User: A phenylalanine beside a proline, on a helix, marks this site on a fluoroacetyl-CoA-specific thioesterase-like domain-containing protein.

The target is: MLETGIKGKDTVKVVSENTAAAVGSGTLLVFATPAMIALMEKTACNSVMPFLEEGCGTVGTMLNVKHMAATPVGMTVTCESELIETDGRRLVFKVTASDEAGVIGEGTHERFIVNNEKFQNKADQKGK

The starting minibinder, 77 residues long, is: GRKARLRARFARLMERIRKKAEAAKDPTYDFAELAGQLARLLERVSGDPDRMERRVRRLERWFETHLKPYLRDVAAQ

Here is the predicted structure of the unmutated complex.
Amino acid sequence: MLETGIKGKDTVKVVSENTAAAVGSGTLLVFATPAMIALMEKTACNSVMPFLEEGCGTVGTMLNVKHMAATPVGMTVTCESELIETDGRRLVFKVTASDEAGVIGEGTHERFIVNNEKFQNKADQKGK
Amino acid sequence: GRKARLRARFARLMERIRKKAEAAKDPTYDFAELAGQLARLLERVSGDPDRMERRVRRLERWFETHLKPYLRDVAAQ
Repeated sequence: MLETGIKGKDTVKVVSENTAAAVGSGTLLVFATPAMIALMEKTACNSVMPFLEEGCGTVGTMLNVKHMAATPVGMTVTCESELIETDGRRLVFKVTASDEAGVIGEGTHERFIVNNEKFQNKADQKGK
Repeated sequence: GRKARLRARFARLMERIRKKAEAAKDPTYDFAELAGQLARLLERVSGDPDRMERRVRRLERWFETHLKPYLRDVAAQ
């Protein structure tokens, strides 16, 4: 049973490799929206990991976020997450990303608690 | 005994986290809240030394792979 209020925090530096141009999500040398989303997922996932039962993890199931400001190469983006709702294995997070100048994105993210081995084996069977 | 060793191991992890959090000087990271959450987690399984050990091991791995790198990066800024 996870308590609501569990918080996560993580950072990433904006580099040429995580720009929209480099990842193919746009044409400009700014922090890619997919990269912001990856950071938000990583932050939320890591925040609850120490509280899960052995052998368990989470998988992402939904993101509803806005990317409201551009961040150029050289700056740092910080994500904060908070677990705001639990419903059995379903987890809902508030996620916010900021650079040195302020908030650049925010929204909600949902994850589901899974048994790692069982989930992986089922996914692998699909590829047979 | 074994339970006492596991509590000492947990206490050493909490001290490592505290030191790194202080060095990072991140005003938005509430170490006291985190430590309380982790302590409550450990006590919920303290009646079963095998579960307790697995939990301490998981916490140590989580610190090394996620929390420590984050705090190091913040401290470098």

How do they meet?

Expert: All structures and outcomes here are computed, and none is measured. The binder's second helix covers that phenylalanine, target F51. Its third helix runs past target E53, P50 and N46 to the strand carrying K9, D10 and T11, and a binder loop also reaches K9.

User: What does L41W+Y70E do to the binder?

Expert: It scores far below the start. Originally, binder L41 rests on target F51, and Y70 on the target's K9 to T11 stretch. The variant cannot be placed reliably. Crowding at F51 or an acid near target D10 could be responsible, but the mutations are not separated.

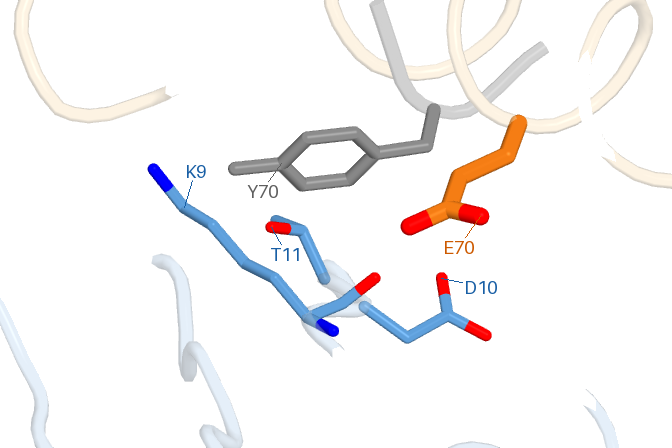
Y70E beside target K9, D10 and T11, with the old side chain gray, the new one orange and target residues blue. Throughout, dashed lines are the polar contacts of just the one model drawn; only those that persist from model to model count as bonds in the text.

User: And Y29W, in the loop?

Expert: It is predicted to be neutral. The tyrosine only grazes target K9, and tryptophan finds no lasting contact, so the larger ring seems to add nothing.

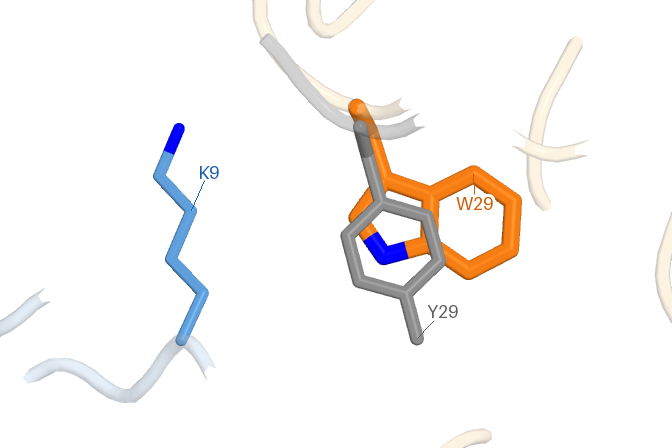
Y29W with target K9.

User: How does T28W+R55F fare?

Expert: The modelled interface deteriorates. At the start, loop residue T28 hydrogen-bonds to target K9, while R55, in helix 3, pairs with target E53 and bonds to the backbone of P50 and L52. The variant has no dependable pose. Phenylalanine cannot make arginine's polar contacts, though the bulky tryptophan may also matter.

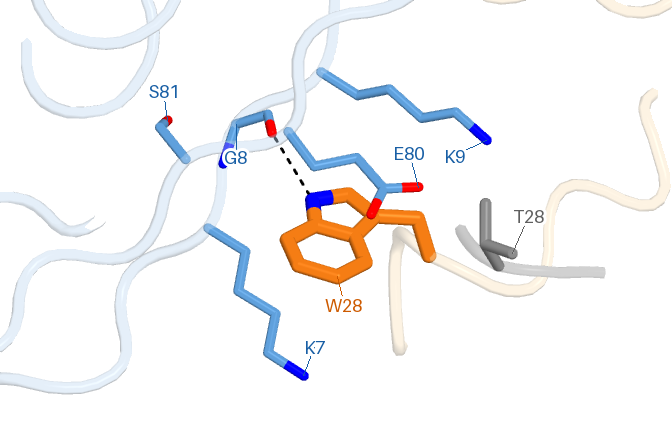
T28W near target K7, K9 and E80.

User: What about T28Q+R58V?

Expert: It scores level with the start. Binder Q28 keeps the hydrogen bond to target K9. In helix 3, V58 trades arginine's bonds to the backbone of target M49 and C56 for packing against P50 and E54. Binder R57 gains a salt bridge to target E54, which may help compensate.

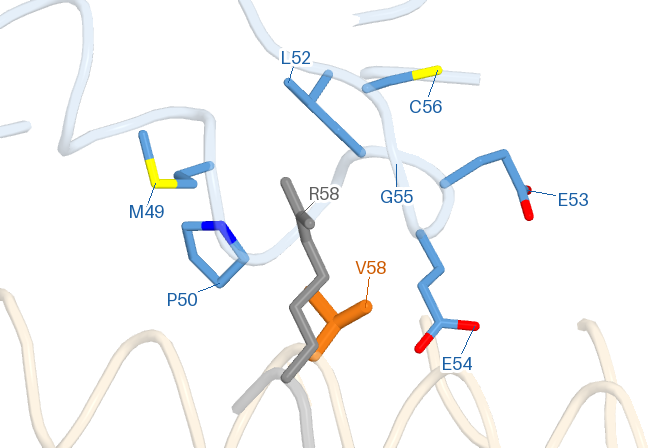
R58V among target M49, P50, E54 and C56.

User: What happens with L38M?

Expert: The prediction hardly moves. Either side chain reaches from helix 2 to target F51, suggesting that one hydrophobic residue can stand in for another here.

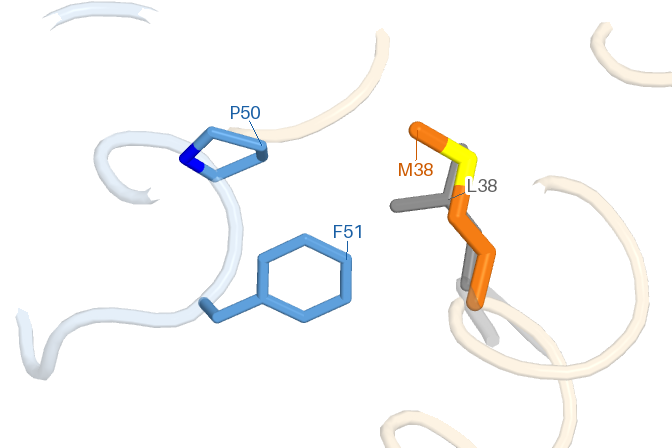
L38M beside target P50 and F51.

User: And the same exchange in helix 3, L59M?

Expert: The modelled interface improves greatly, making this the best design so far. Leucine lies against target P50, whereas methionine only brushes it. Elsewhere, binder Q37 gains a bond to the target's G5 backbone and contact with I6, binder R55 shifts a backbone bond from target P50 to F51, and binder Y70 leaves target T11. The benefit may come from the binder settling differently.

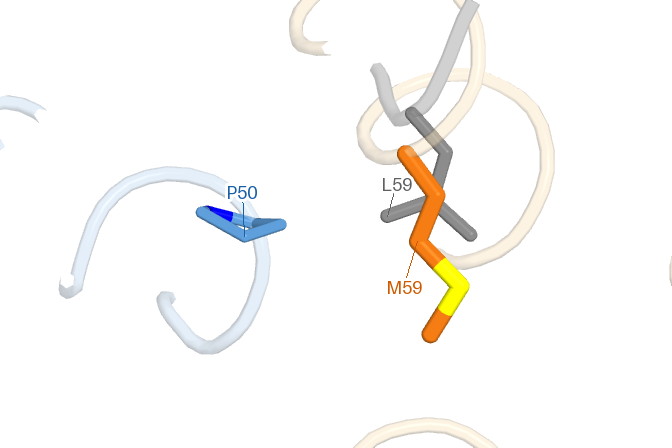
L59M with target P50.

User: With L59M kept, what does V74P do?

Expert: It is predicted to be strongly deleterious. Valine has no persistent target contact, and the proline variant adds a backbone hydrogen bond to target T11, so contacts do not explain the loss. Proline lacks an amide hydrogen and may distort the end of helix 3.

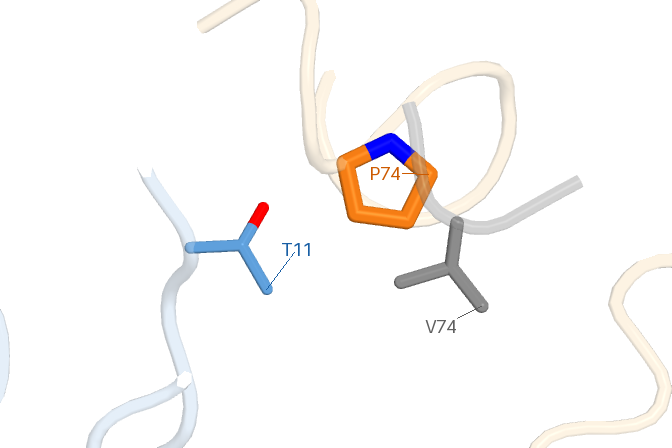
V74P near target T11.

User: How about R54H+W62Y, both in helix 3?

Expert: It scores below the best design so far. Binder H54 contacts target E54 and bonds to its backbone, where arginine hardly reaches. Binder Y62 lies against target N46 and P50, but lacks tryptophan's bond to the N46 backbone and its contact with M49. Those losses are a plausible cause, though neither mutation is isolated.

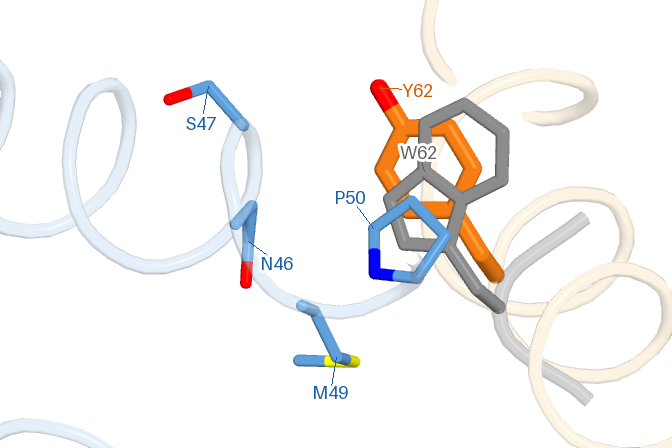
W62Y beside target N46, M49 and P50.

User: And W62L alone?

Expert: The modelled interface deteriorates sharply, and no trustworthy pose emerges. Leucine has neither the indole NH that bonds to target N46 nor the broad ring that covers M49 and P50, which probably explains the drop.

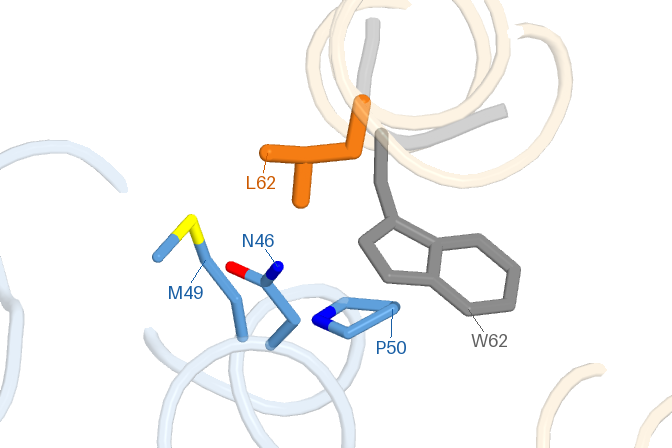
W62L with target N46, M49 and P50.

User: What comes of Y29F+D73R?

Expert: The pair is predicted to be beneficial and joins L59M in the best design so far. Binder F29 loses tyrosine's faint contact with target K9. In helix 3, D73 scarcely meets target T11, but R73 hydrogen-bonds to it and forms a salt bridge with D10. Reversing the charge near that acid is the likelier cause, although F29 may contribute.

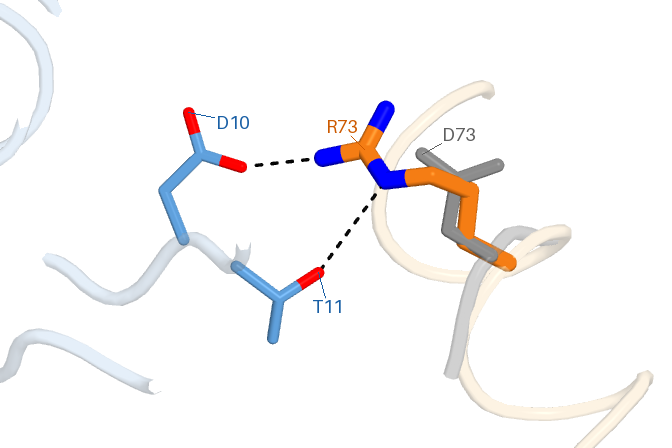
D73R beside target D10 and T11.

User: From there, what about T28S+L38F?

Expert: It scores about the same and is not kept. Binder S28 retains a hydroxyl and the bond to target K9, while F38 covers target P50 and F51 as leucine does. Both preserve the local chemistry.

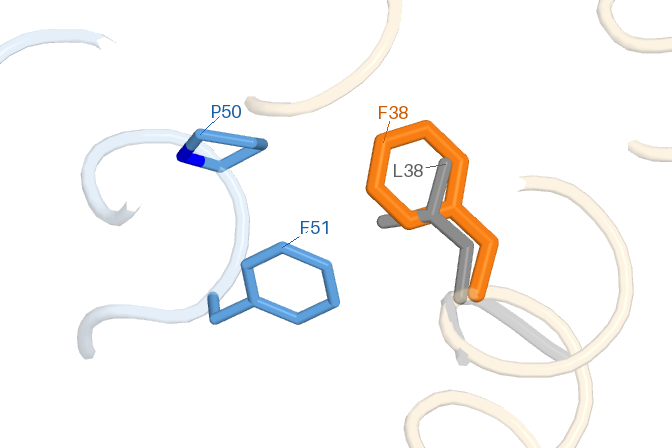
L38F against target P50 and F51.

User: What does L41A do?

Expert: It scores above the best design so far and takes its place. Alanine still reaches target F51 from helix 2, while binder R55 loses its packing against target E53. The contacts offer no clear explanation; perhaps a smaller side chain lets the helix sit more comfortably over the ring.

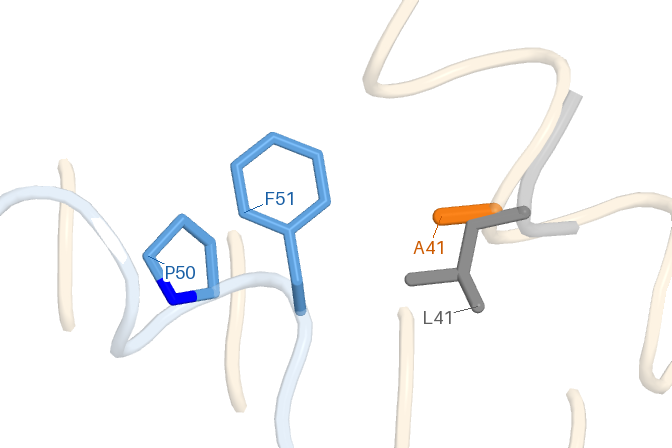
L41A beside target P50 and F51.

User: And V45N, a turn along that helix?

Expert: It is predicted to be neutral. Valine skims target E53, and asparagine holds no stable contact. Binder R55 gains bonds to the backbone of target P50 and L52, without evident benefit.

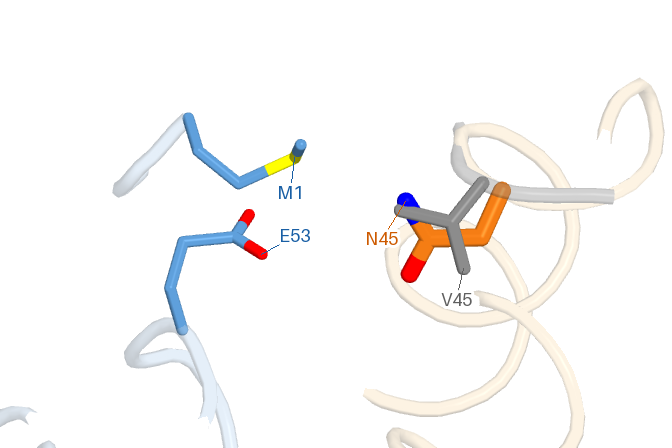
V45N with target M1 and E53.

User: How does Q37H compare?

Expert: The modelled interface is about as good as before. From helix 2, histidine keeps glutamine's contact with target I6 and F51, and replaces the bond to the G5 backbone with one to E3, apparently an even trade.

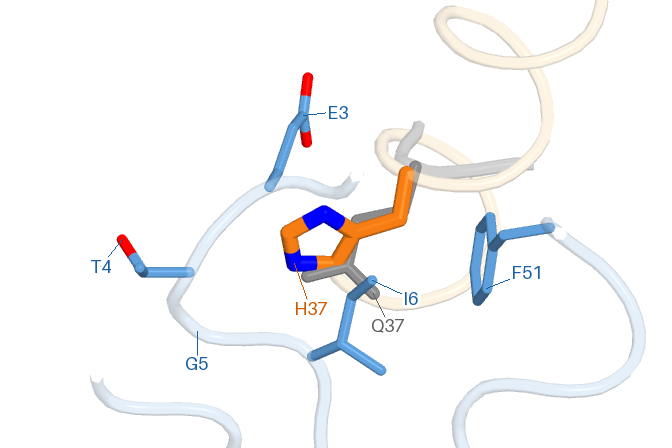
Q37H among target E3, G5, I6 and F51.

User: What about W62K?

Expert: It scores far below the best design so far. Tryptophan bonds to the target's N46 backbone and rests on P50, while the lysine variant has no reliable placement. Lysine can donate hydrogen bonds too, so the ring's shape and surface probably matter.

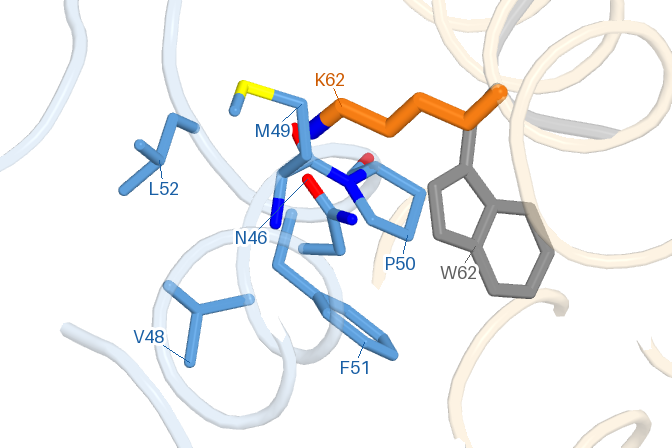
W62K laid onto the earlier design's pose, near target N46, M49 and P50.

User: And L38K?

Expert: It is predicted to be highly deleterious. Lysine still lies against target P50 and F51, while binder R58 gains contact with P50 and loses its bond to the target's L52 backbone. Since methionine and phenylalanine are tolerated here, the likely cost is burying a charge against a nonpolar patch.

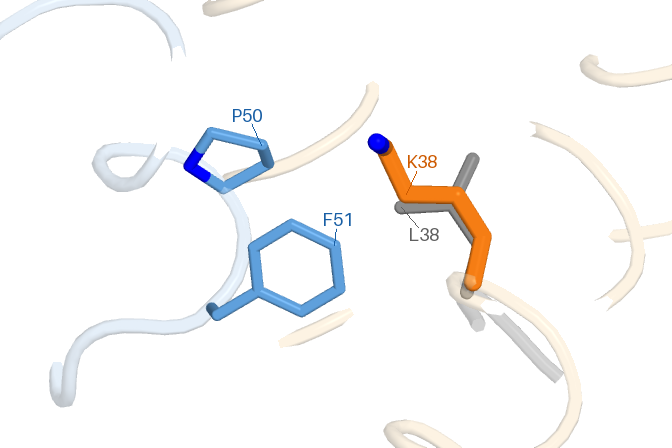
L38K beside target P50 and F51.

User: What happens with R54A?

Expert: It scores on a par with the best design so far. Arginine leans on target E54 and alanine hardly reaches it, so that contact appears dispensable.

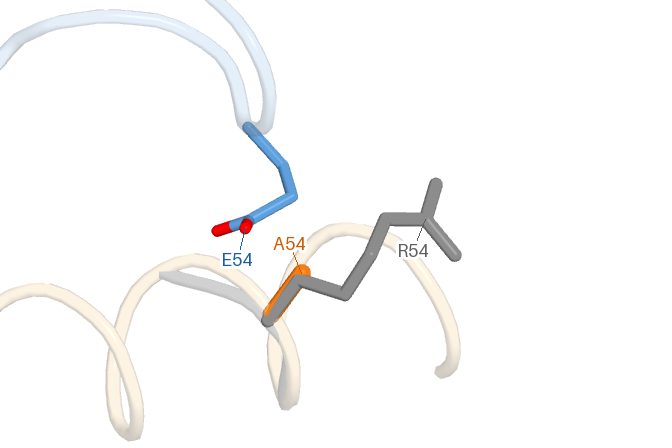
R54A with target E54.

User: How does T28A fare?

Expert: The prediction is essentially unchanged. Alanine gives up the hydrogen bond to target K9 and retains only a glancing contact, suggesting that this loop bond contributes little.

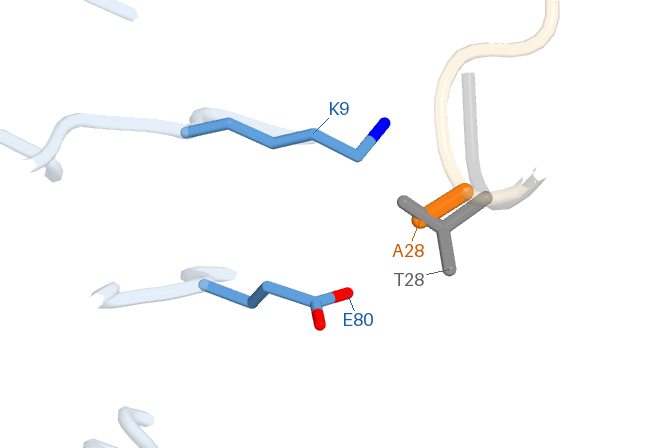
T28A near target K9 and E80.

User: And R51V?

Expert: It is predicted to be neutral. Valine, in helix 3, loses the salt bridge to target E53, as does binder R55. Meanwhile R55 gains a bond to the target's L52 backbone, and binder M59 settles against target P50. These may compensate, or the bridges may be worth little in water.

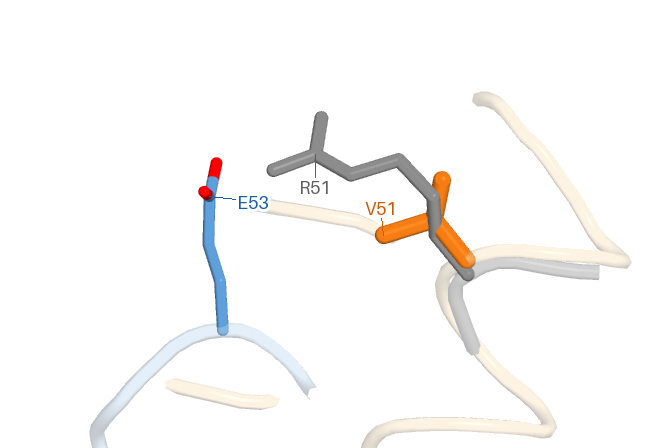
R51V with target E53.

User: Which design is best overall?

Expert: The one carrying Y29F+L41A+L59M+D73R, which scores far above the start and has a confidently predicted interface.

Its sequence is: GRKARLRARFARLMERIRKKAEAAKDPTFDFAELAGQLARALERVSGDPDRMERRVRRMERWFETHLKPYLRRVAAQ

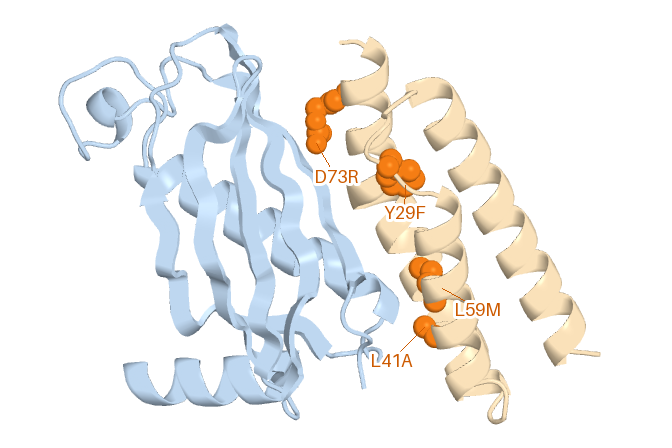
The whole final complex, with the target pale blue, the binder pale orange and side chains that differ from the start as orange spheres.

User: What does this target want from a binder?

Expert: The predictions favor a well-fitted nonpolar cover for target P50 and F51: tryptophan at binder position 62, also bonding to the target's N46 backbone, a hydrophobic residue at 38, a small alanine at 41 and methionine at 59. Along the target strand, the preferred design keeps Y70 and sets R73 against target D10, though neither is tested alone. Binder positions 28, 45, 51 and 54 are more forgiving, and 37 accepts glutamine or histidine.

They disfavor replacing W62, putting lysine at 38 and putting proline at 74. The pairs L41W+Y70E and T28W+R55F are also best avoided, with the blame within each unresolved.